Reshaping a nanobody against translation initiation factor 2 subunit beta

The surface this nanobody covers is made of an exposed strand, neighbouring cysteine-bearing loops and the edge of a helix. It belongs to translation initiation factor 2 subunit beta from Candidatus Lokiarchaeota, possibly just one domain of the protein. Every structure and outcome here is computed, and no binding has been measured.

Target sequence: MSEEEYTKLLDRAFEKIPEGFHETDRWKIPTARLEFEGKNTLIVNFKEIIENLKRDDKHFIKFILQEVGTAGGIKGNKAILKGKQKLSTIDRLIKNYCEKFVICETCLKPDTVIIKEGRSHLLVCHACGTRHPVKL

Starting nanobody: EVQLVESGGGLVQAGGSLRLSCAASGFTSSSNAMTWYRQAPGKEREWVAAISSGGSINYADSVKGRFTISRDNSKNTVYLQMNSLKPEDTAVYYCNVRLLVTEREFGSYWGQGTQVTVSS

Folding the sequences together gives this model.
């Protein structure tokens, strides 16, 4: 039995333990993986980032492009940005995006959705019930 | 080490009251949002009440007017006063906090829970 198989068996066993089991849950702001294509930068794990954040891919890429000050878009499972971009810049912008549009400012949980209410948008936290206006 | 220890659960008749406590250690509870959840048998864990670091309070609709969250900063403890209890309030009650553990990583911490049973 591999360590991975043993770990999975323990995880399933803990799921069946009576109520009151103490556990810690962690969430990490995703980081980009970059490749270069000519004079362009690709975010090759773009789909994985979007799936982790559970946010609209067009909104996310528009934020990145606007903050960098360049053109680009979605290319399959990747994003393409004109120019050679630094990993540190892209990772900082992902963090900034999460702070503005994903992480609840009240409880710091990422269990949020953006909903439209009339002409306004709200960041709604499913962990603490707080509603925060956001500007898309 | 971050720890949350719930207490104050028990068996009570419908219409009765209980006061739950969540003793926090390893962090300052007044600097963080503290949240109560509950999980009834065969159901998903549901949010009950929250108190922010700034003192803002929110309740789930099912408990508004009956439950009151508060805290005592001198004891690093959060309370859930539960009045007018109903059988449907029967659940294990959990205290929760989410802390920044690195500049990019958040940890969610749970206590072991305290059983509340409301008999009809």

Numbering is sequential along each chain and follows no antibody scheme. At the outset, the binder's CDR3 runs along the target's strand, while CDR1, CDR2 and the framework meet the loops. Each mutant is built on the best design so far, the incumbent, and compared with it.

What does V101I do in CDR3? Predicted affinity is about unchanged. The binder's Val101 only grazes the target's Arg26, and the longer isoleucine rests against it. However, the pose shifts and framework Trp47 loses the target's Ala127, which may offset the gain. The starting design remains the incumbent.

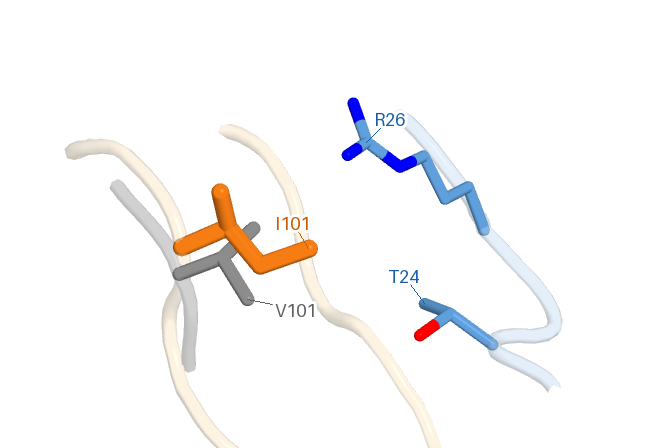
V101I near target Thr24 and Arg26, with the old side chain gray, the new one orange and target residues blue. Each close-up shows one of several predicted models, with close polar atoms joined by dashes; the text follows the consensus of the predictions, so the two can differ.

How does CDR3 take E103D with F106W? Predicted affinity holds level, so neither edit is kept. The binder's Glu103 brushes target Ile29 and Lys95, while aspartate finds no lasting partner. Like Phe106, tryptophan pairs its backbone with target Trp27 and packs against Trp27, Ile29 and Ile103. It also reaches Pro110 and trades packing on Leu108 for a backbone hydrogen bond. The binder shifts, weakening some framework contacts.

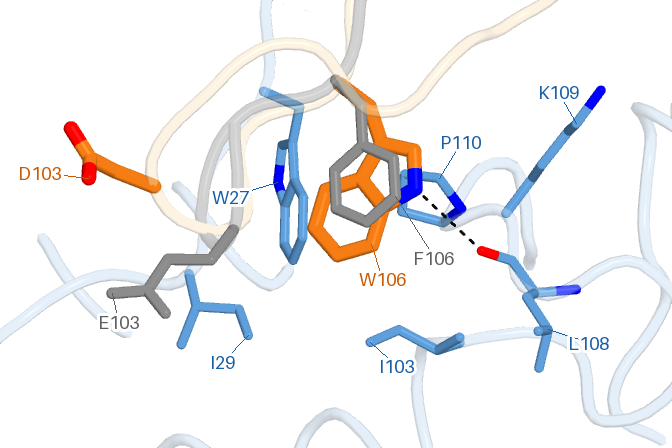
F106W and E103D near target Trp27, Ile29, Ile103 and Leu108, with the old binder laid onto the new pose.

What happens with G107L, one step along the loop? Predicted affinity increases. The binder's Gly107 hardly meets target Asp25 and Arg26, whereas leucine packs against Arg26, and binder Arg104 gains a hydrogen bond to the backbone of target Ile29. Leucine probably helps by adding surface and making the loop less flexible. This mutant becomes the incumbent.

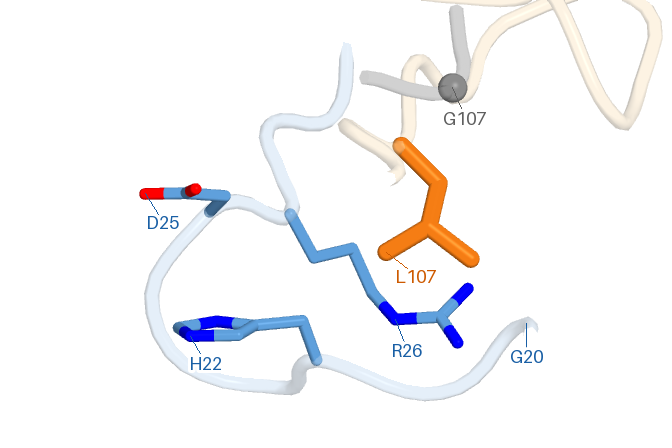
G107L beside target Asp25 and Arg26.

And R104I together with F106V? Predicted affinity decreases sharply, and the edits are dropped. In the incumbent, the binder's Arg104 hydrogen-bonds to the backbone of target Ile29, Pro30 and Asp91, while Phe106 sits among hydrophobic side chains. The mutant cannot be placed reliably. Isoleucine lacks arginine's polar tip and valine lacks the ring's reach, so either edit could be responsible.

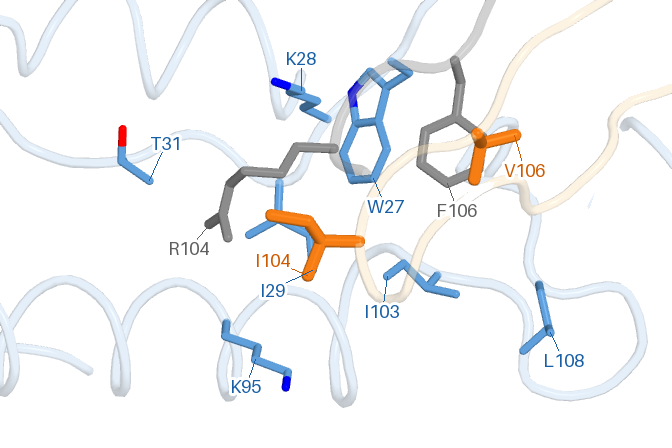
R104I and F106V near target Trp27, Ile29, Thr31 and Leu108.

Where does F106G with Y109E lead? Predicted affinity decreases, again with no trustworthy placement, and the incumbent stays. Glycine removes the ring that lies against target Trp27, Ile29, Ile103 and Leu108, while the binder's Tyr109 only skims target Phe21 before the change. The missing ring is the likelier cause, though the new negative charge may contribute.

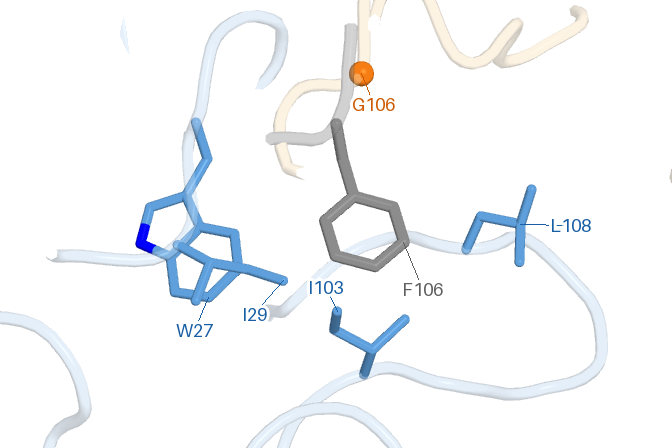
F106G among target Trp27, Ile29, Ile103 and Leu108.

What follows from R98M, near the base of CDR3? Predicted affinity increases greatly. The binder's Arg98 hydrogen-bonds to the backbone of target Asp25 and Leu108, but holds its positive charge close to target Lys109. Methionine keeps the packing on Leu108 and Lys109 without the charge, and in the adjusted pose binder Asn96 hydrogen-bonds to that lysine. Relief of repulsion seems to outweigh the lost bonds. Met98 is carried forward.

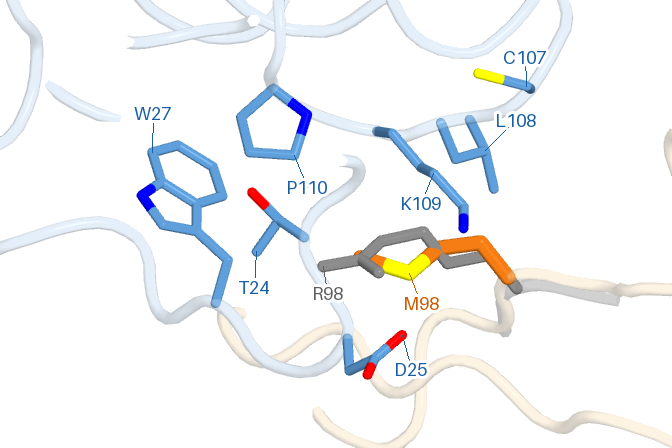
R98M beside target Asp25, Leu108 and Lys109.

How does Y109K fare in CDR3? Predicted affinity falls steeply, and the mutant is set aside. Neither tyrosine nor lysine holds a steady contact with the target here. The pose moves: binder Trp110 loses its hydrogen bond to target Asp25 and Tyr37 leaves Glu23, while other contacts form. These exchanges do not clearly explain so large a drop.

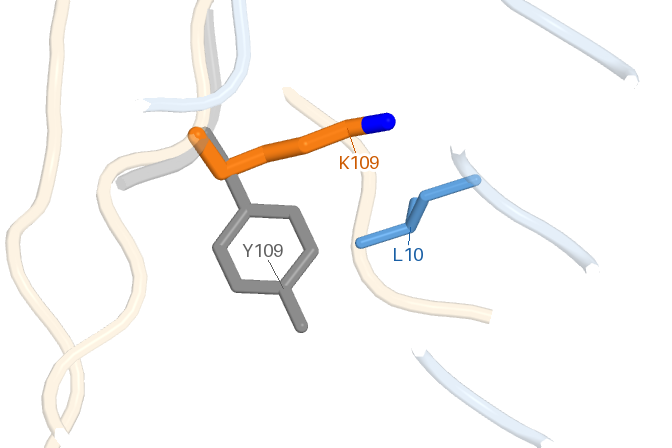
Y109K with target Leu10, the old binder laid onto the new pose.

What comes of E105W in the same loop? Predicted affinity stays much the same. The binder's Glu105 forms a salt bridge with target Arg26. In a shifted pose, tryptophan instead spreads over target Asp11, Phe14, Glu15 and Arg26 through Lys28, and hydrogen-bonds to the Asp11 backbone. The broader contact may merely make up for the lost charge pair. Glutamate stays.

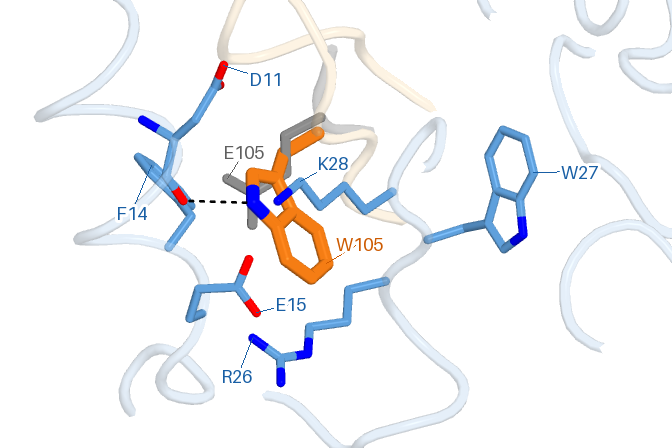
E105W near target Phe14, Arg26 and Lys28, with the old binder laid onto the new pose.

Does E103Q make a difference? Predicted affinity is essentially unchanged, as is the incumbent. The binder's residue 103 hydrogen-bonds to target Lys95 through its backbone, which glutamine does just as glutamate does. The side chain's charge appears to matter little.

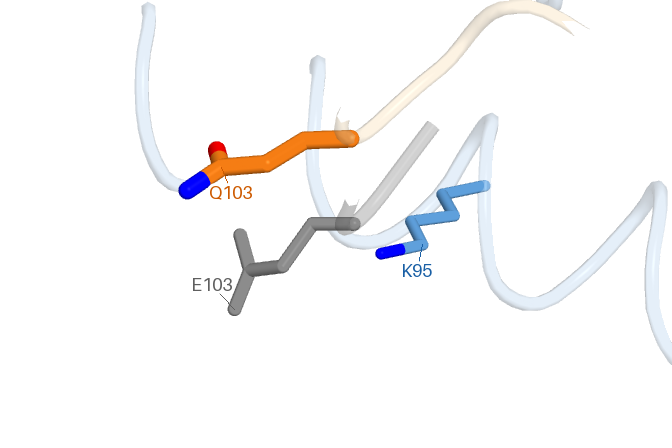
E103Q beside target Lys95.

What about S108Y, where CDR3 meets the strand? Predicted affinity decreases markedly. The binder's Ser108 bonds to target Asp25 through both backbone and side chain, and tyrosine keeps the backbone pairing but loses the side-chain bond. As the pose shifts, binder Tyr37 parts from target Glu23 and Ala127, and Ser52 from Thr106. The ring may be too bulky here, and serine is retained.

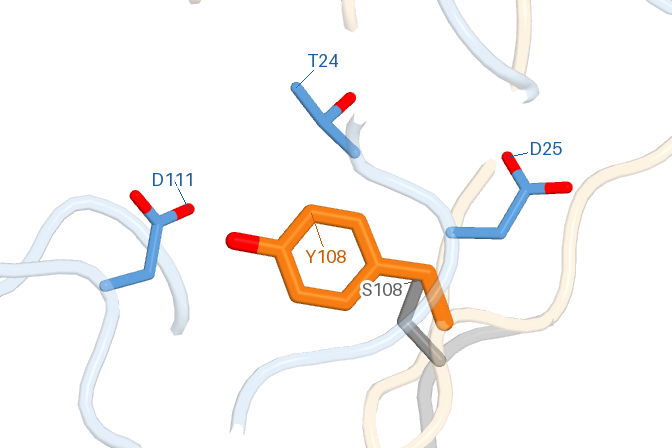
S108Y near target Thr24 and Asp25, with the old binder laid onto the new pose.

How do S56R in CDR2 and L99V in CDR3 perform together? Predicted affinity increases. The binder's Ser56 has no stable partner, but arginine forms a salt bridge with target Glu105 and a hydrogen bond with Thr106. Binder Ala33 and Ala50 also settle against target Leu108 and Cys128, respectively. Residue 99 has no steady target contact in either form, so arginine is the probable, though unisolated, cause. Both edits join the incumbent.

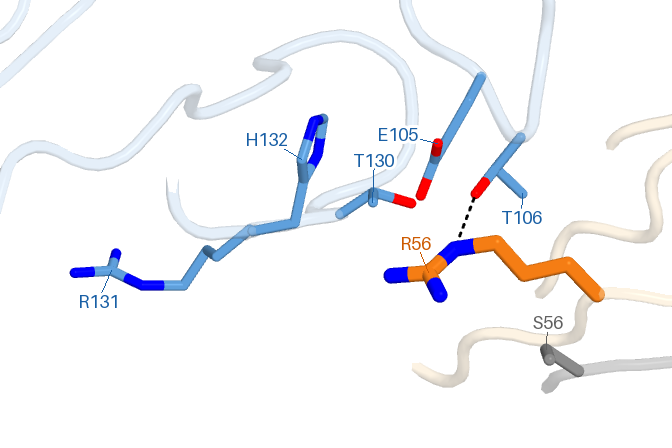
S56R beside target Glu105 and Thr106.

What happens when CDR3 receives T102S with Y109K? Predicted affinity increases, and both are kept. The binder's residue 102 makes no lasting contact before or after. Its Lys109, unlike the tyrosine, hydrogen-bonds to the backbone of target His22 and packs on Thr24. Binder Leu107 moves from target Arg26 to Thr24, while Tyr37 and Arg45 let go of Glu23. Since Y109K alone lowers predicted affinity in an earlier incumbent, its effect seems to depend on the accompanying edits and the pose.

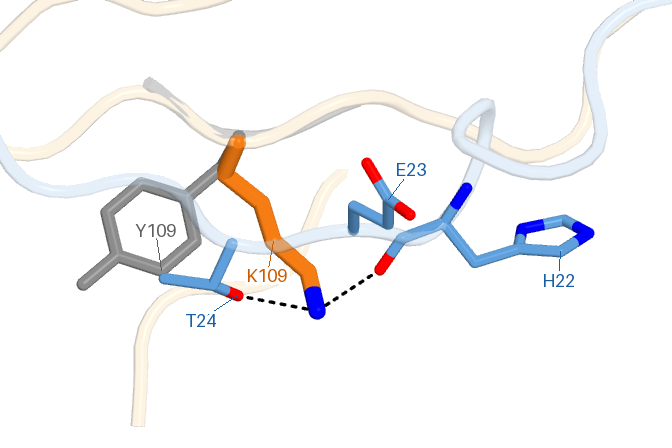
Y109K near target His22, Glu23 and Thr24, with the old binder laid onto the new pose.

What does the added hydroxyl of F106Y do? Predicted affinity is about level. The binder's Tyr106 preserves the backbone pairing with target Trp27 and the packing on Trp27, Ile103 and Leu108, but loses Ile29. As with tryptophan, another aromatic ring appears acceptable without offering an advantage, so phenylalanine remains.

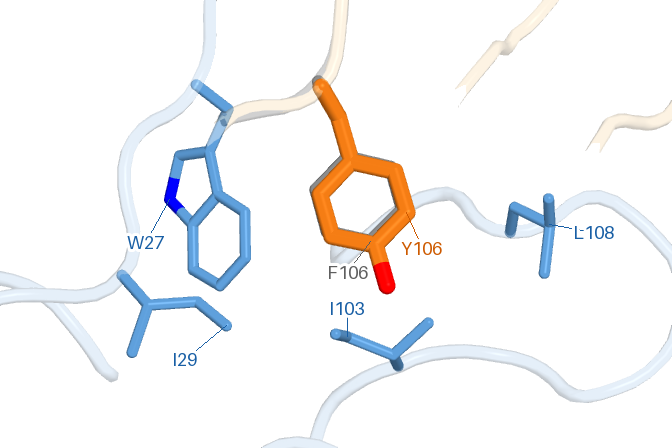
F106Y among target Trp27, Ile29, Ile103 and Leu108.

How does the design respond to I57T with M98A? Predicted affinity decreases a great deal, and both are discarded. In CDR2, the binder's Ile57 only brushes target Thr106, and threonine makes no steady contact. Ala98 still touches target Lys109 but cannot reach Leu108 as methionine does. This suggests that position 98 needs length as well as neutrality, although I57T may share the cost.

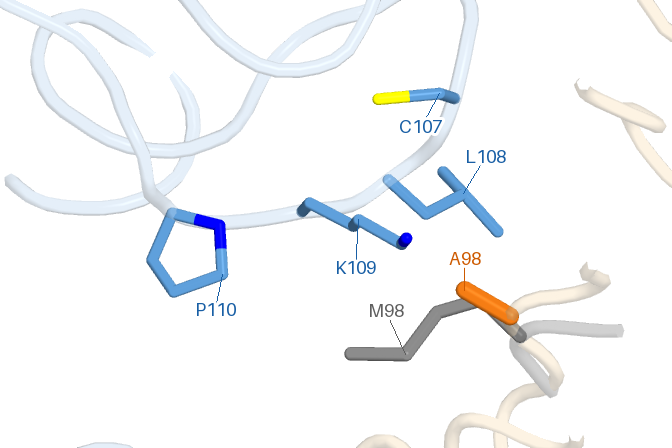
M98A beside target Leu108 and Lys109.

And R56Q with I57V, both in CDR2? Predicted affinity drops substantially, leaving the incumbent in place. The binder's Gln56 loses arginine's salt bridge and packing with target Glu105, keeping only a glancing touch, while Val57 grazes target Thr106 much as isoleucine does. The charge pair is the likelier explanation, though the edits are not separated.

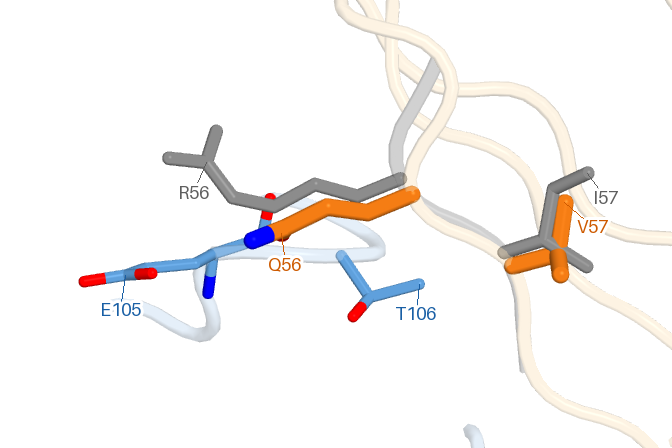
R56Q and I57V near target Glu105 and Thr106.

What does N58M bring to CDR2? Predicted affinity shows no clear change. The binder's Asn58 hydrogen-bonds to the backbone of target Cys128 and Gly129, whereas methionine lies against Gly129 and Thr130. Packing appears to substitute roughly evenly for polar contact, and asparagine is kept.

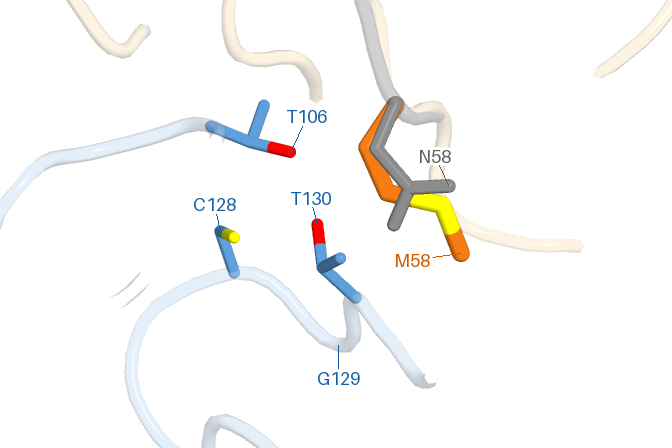
N58M near target Cys128, Gly129 and Thr130.

What is the effect of N58S with E105P? Predicted affinity decreases heavily, no dependable pose emerges, and neither edit survives. The binder's Asn58 bonds and its Glu105 salt bridge to target Arg26 have each proved replaceable by larger side chains, but serine and proline may offer little in return. Proline could also distort CDR3 where it follows the target's strand.

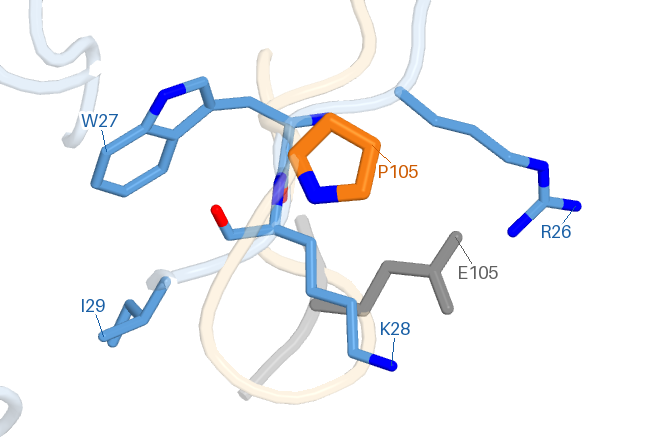
E105P near target Arg26 through Ile29, with the mutant laid onto the earlier design's pose.

How does S108D play out in CDR3? Predicted affinity decreases strongly, so serine stays. The binder's Asp108 keeps the backbone pairing with target Asp25 and gains a salt bridge to target Lys109. Yet it also presses against the like-charged Asp25, while binder Ala33 loses target Leu108 and Arg56 loses its packing on target Glu105. Repulsion may outweigh the new bridge, and with the tyrosine result, this suggests a site suited to a small, neutral residue.

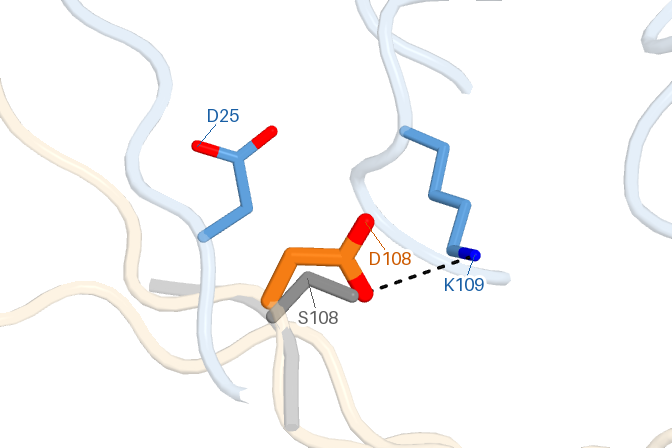
S108D with target Asp25 and Lys109.

The best design overall carries S56R, R98M, L99V, T102S, G107L and Y109K. Its predicted affinity is far higher than at the start, and its interface is modelled with confidence.

Final nanobody: EVQLVESGGGLVQAGGSLRLSCAASGFTSSSNAMTWYRQAPGKEREWVAAISSGGRINYADSVKGRFTISRDNSKNTVYLQMNSLKPEDTAVYYCNVMVLVSEREFLSKWGQGTQVTVSS

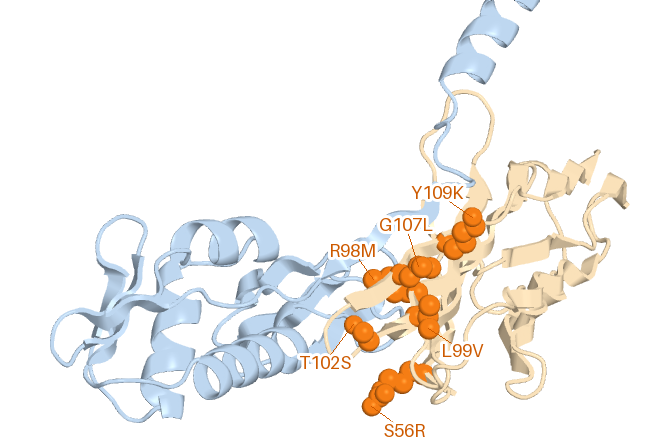
The final complex, with the target pale blue, the binder pale orange and the side chains that differ from the start as orange spheres.

What does this target want from a binder? The predictions favor a CDR3 whose backbone pairs with target Ile29, Trp27 and Asp25 through binder positions 104, 106 and 108. They favor an aromatic ring at 106, small neutral serine at 108, and leucine over glycine at 107. Arg104 is richly connected, though never tested alone. Against the target's loops, they favor a long, uncharged side chain at 98 beside Leu108 and Lys109, and arginine at 56 facing Glu105. Binder Tyr37 and Trp47 support the interface around target Ala127.

The predictions allow some latitude at binder positions 58, 101, 103 and 105, while lysine at 109 suits only some contexts. They disfavor positive charge at 98 and bulk or negative charge at 108. On the less certain evidence of paired edits, they also argue against shrinking 98 or 106, neutralizing 56, or placing proline at 105.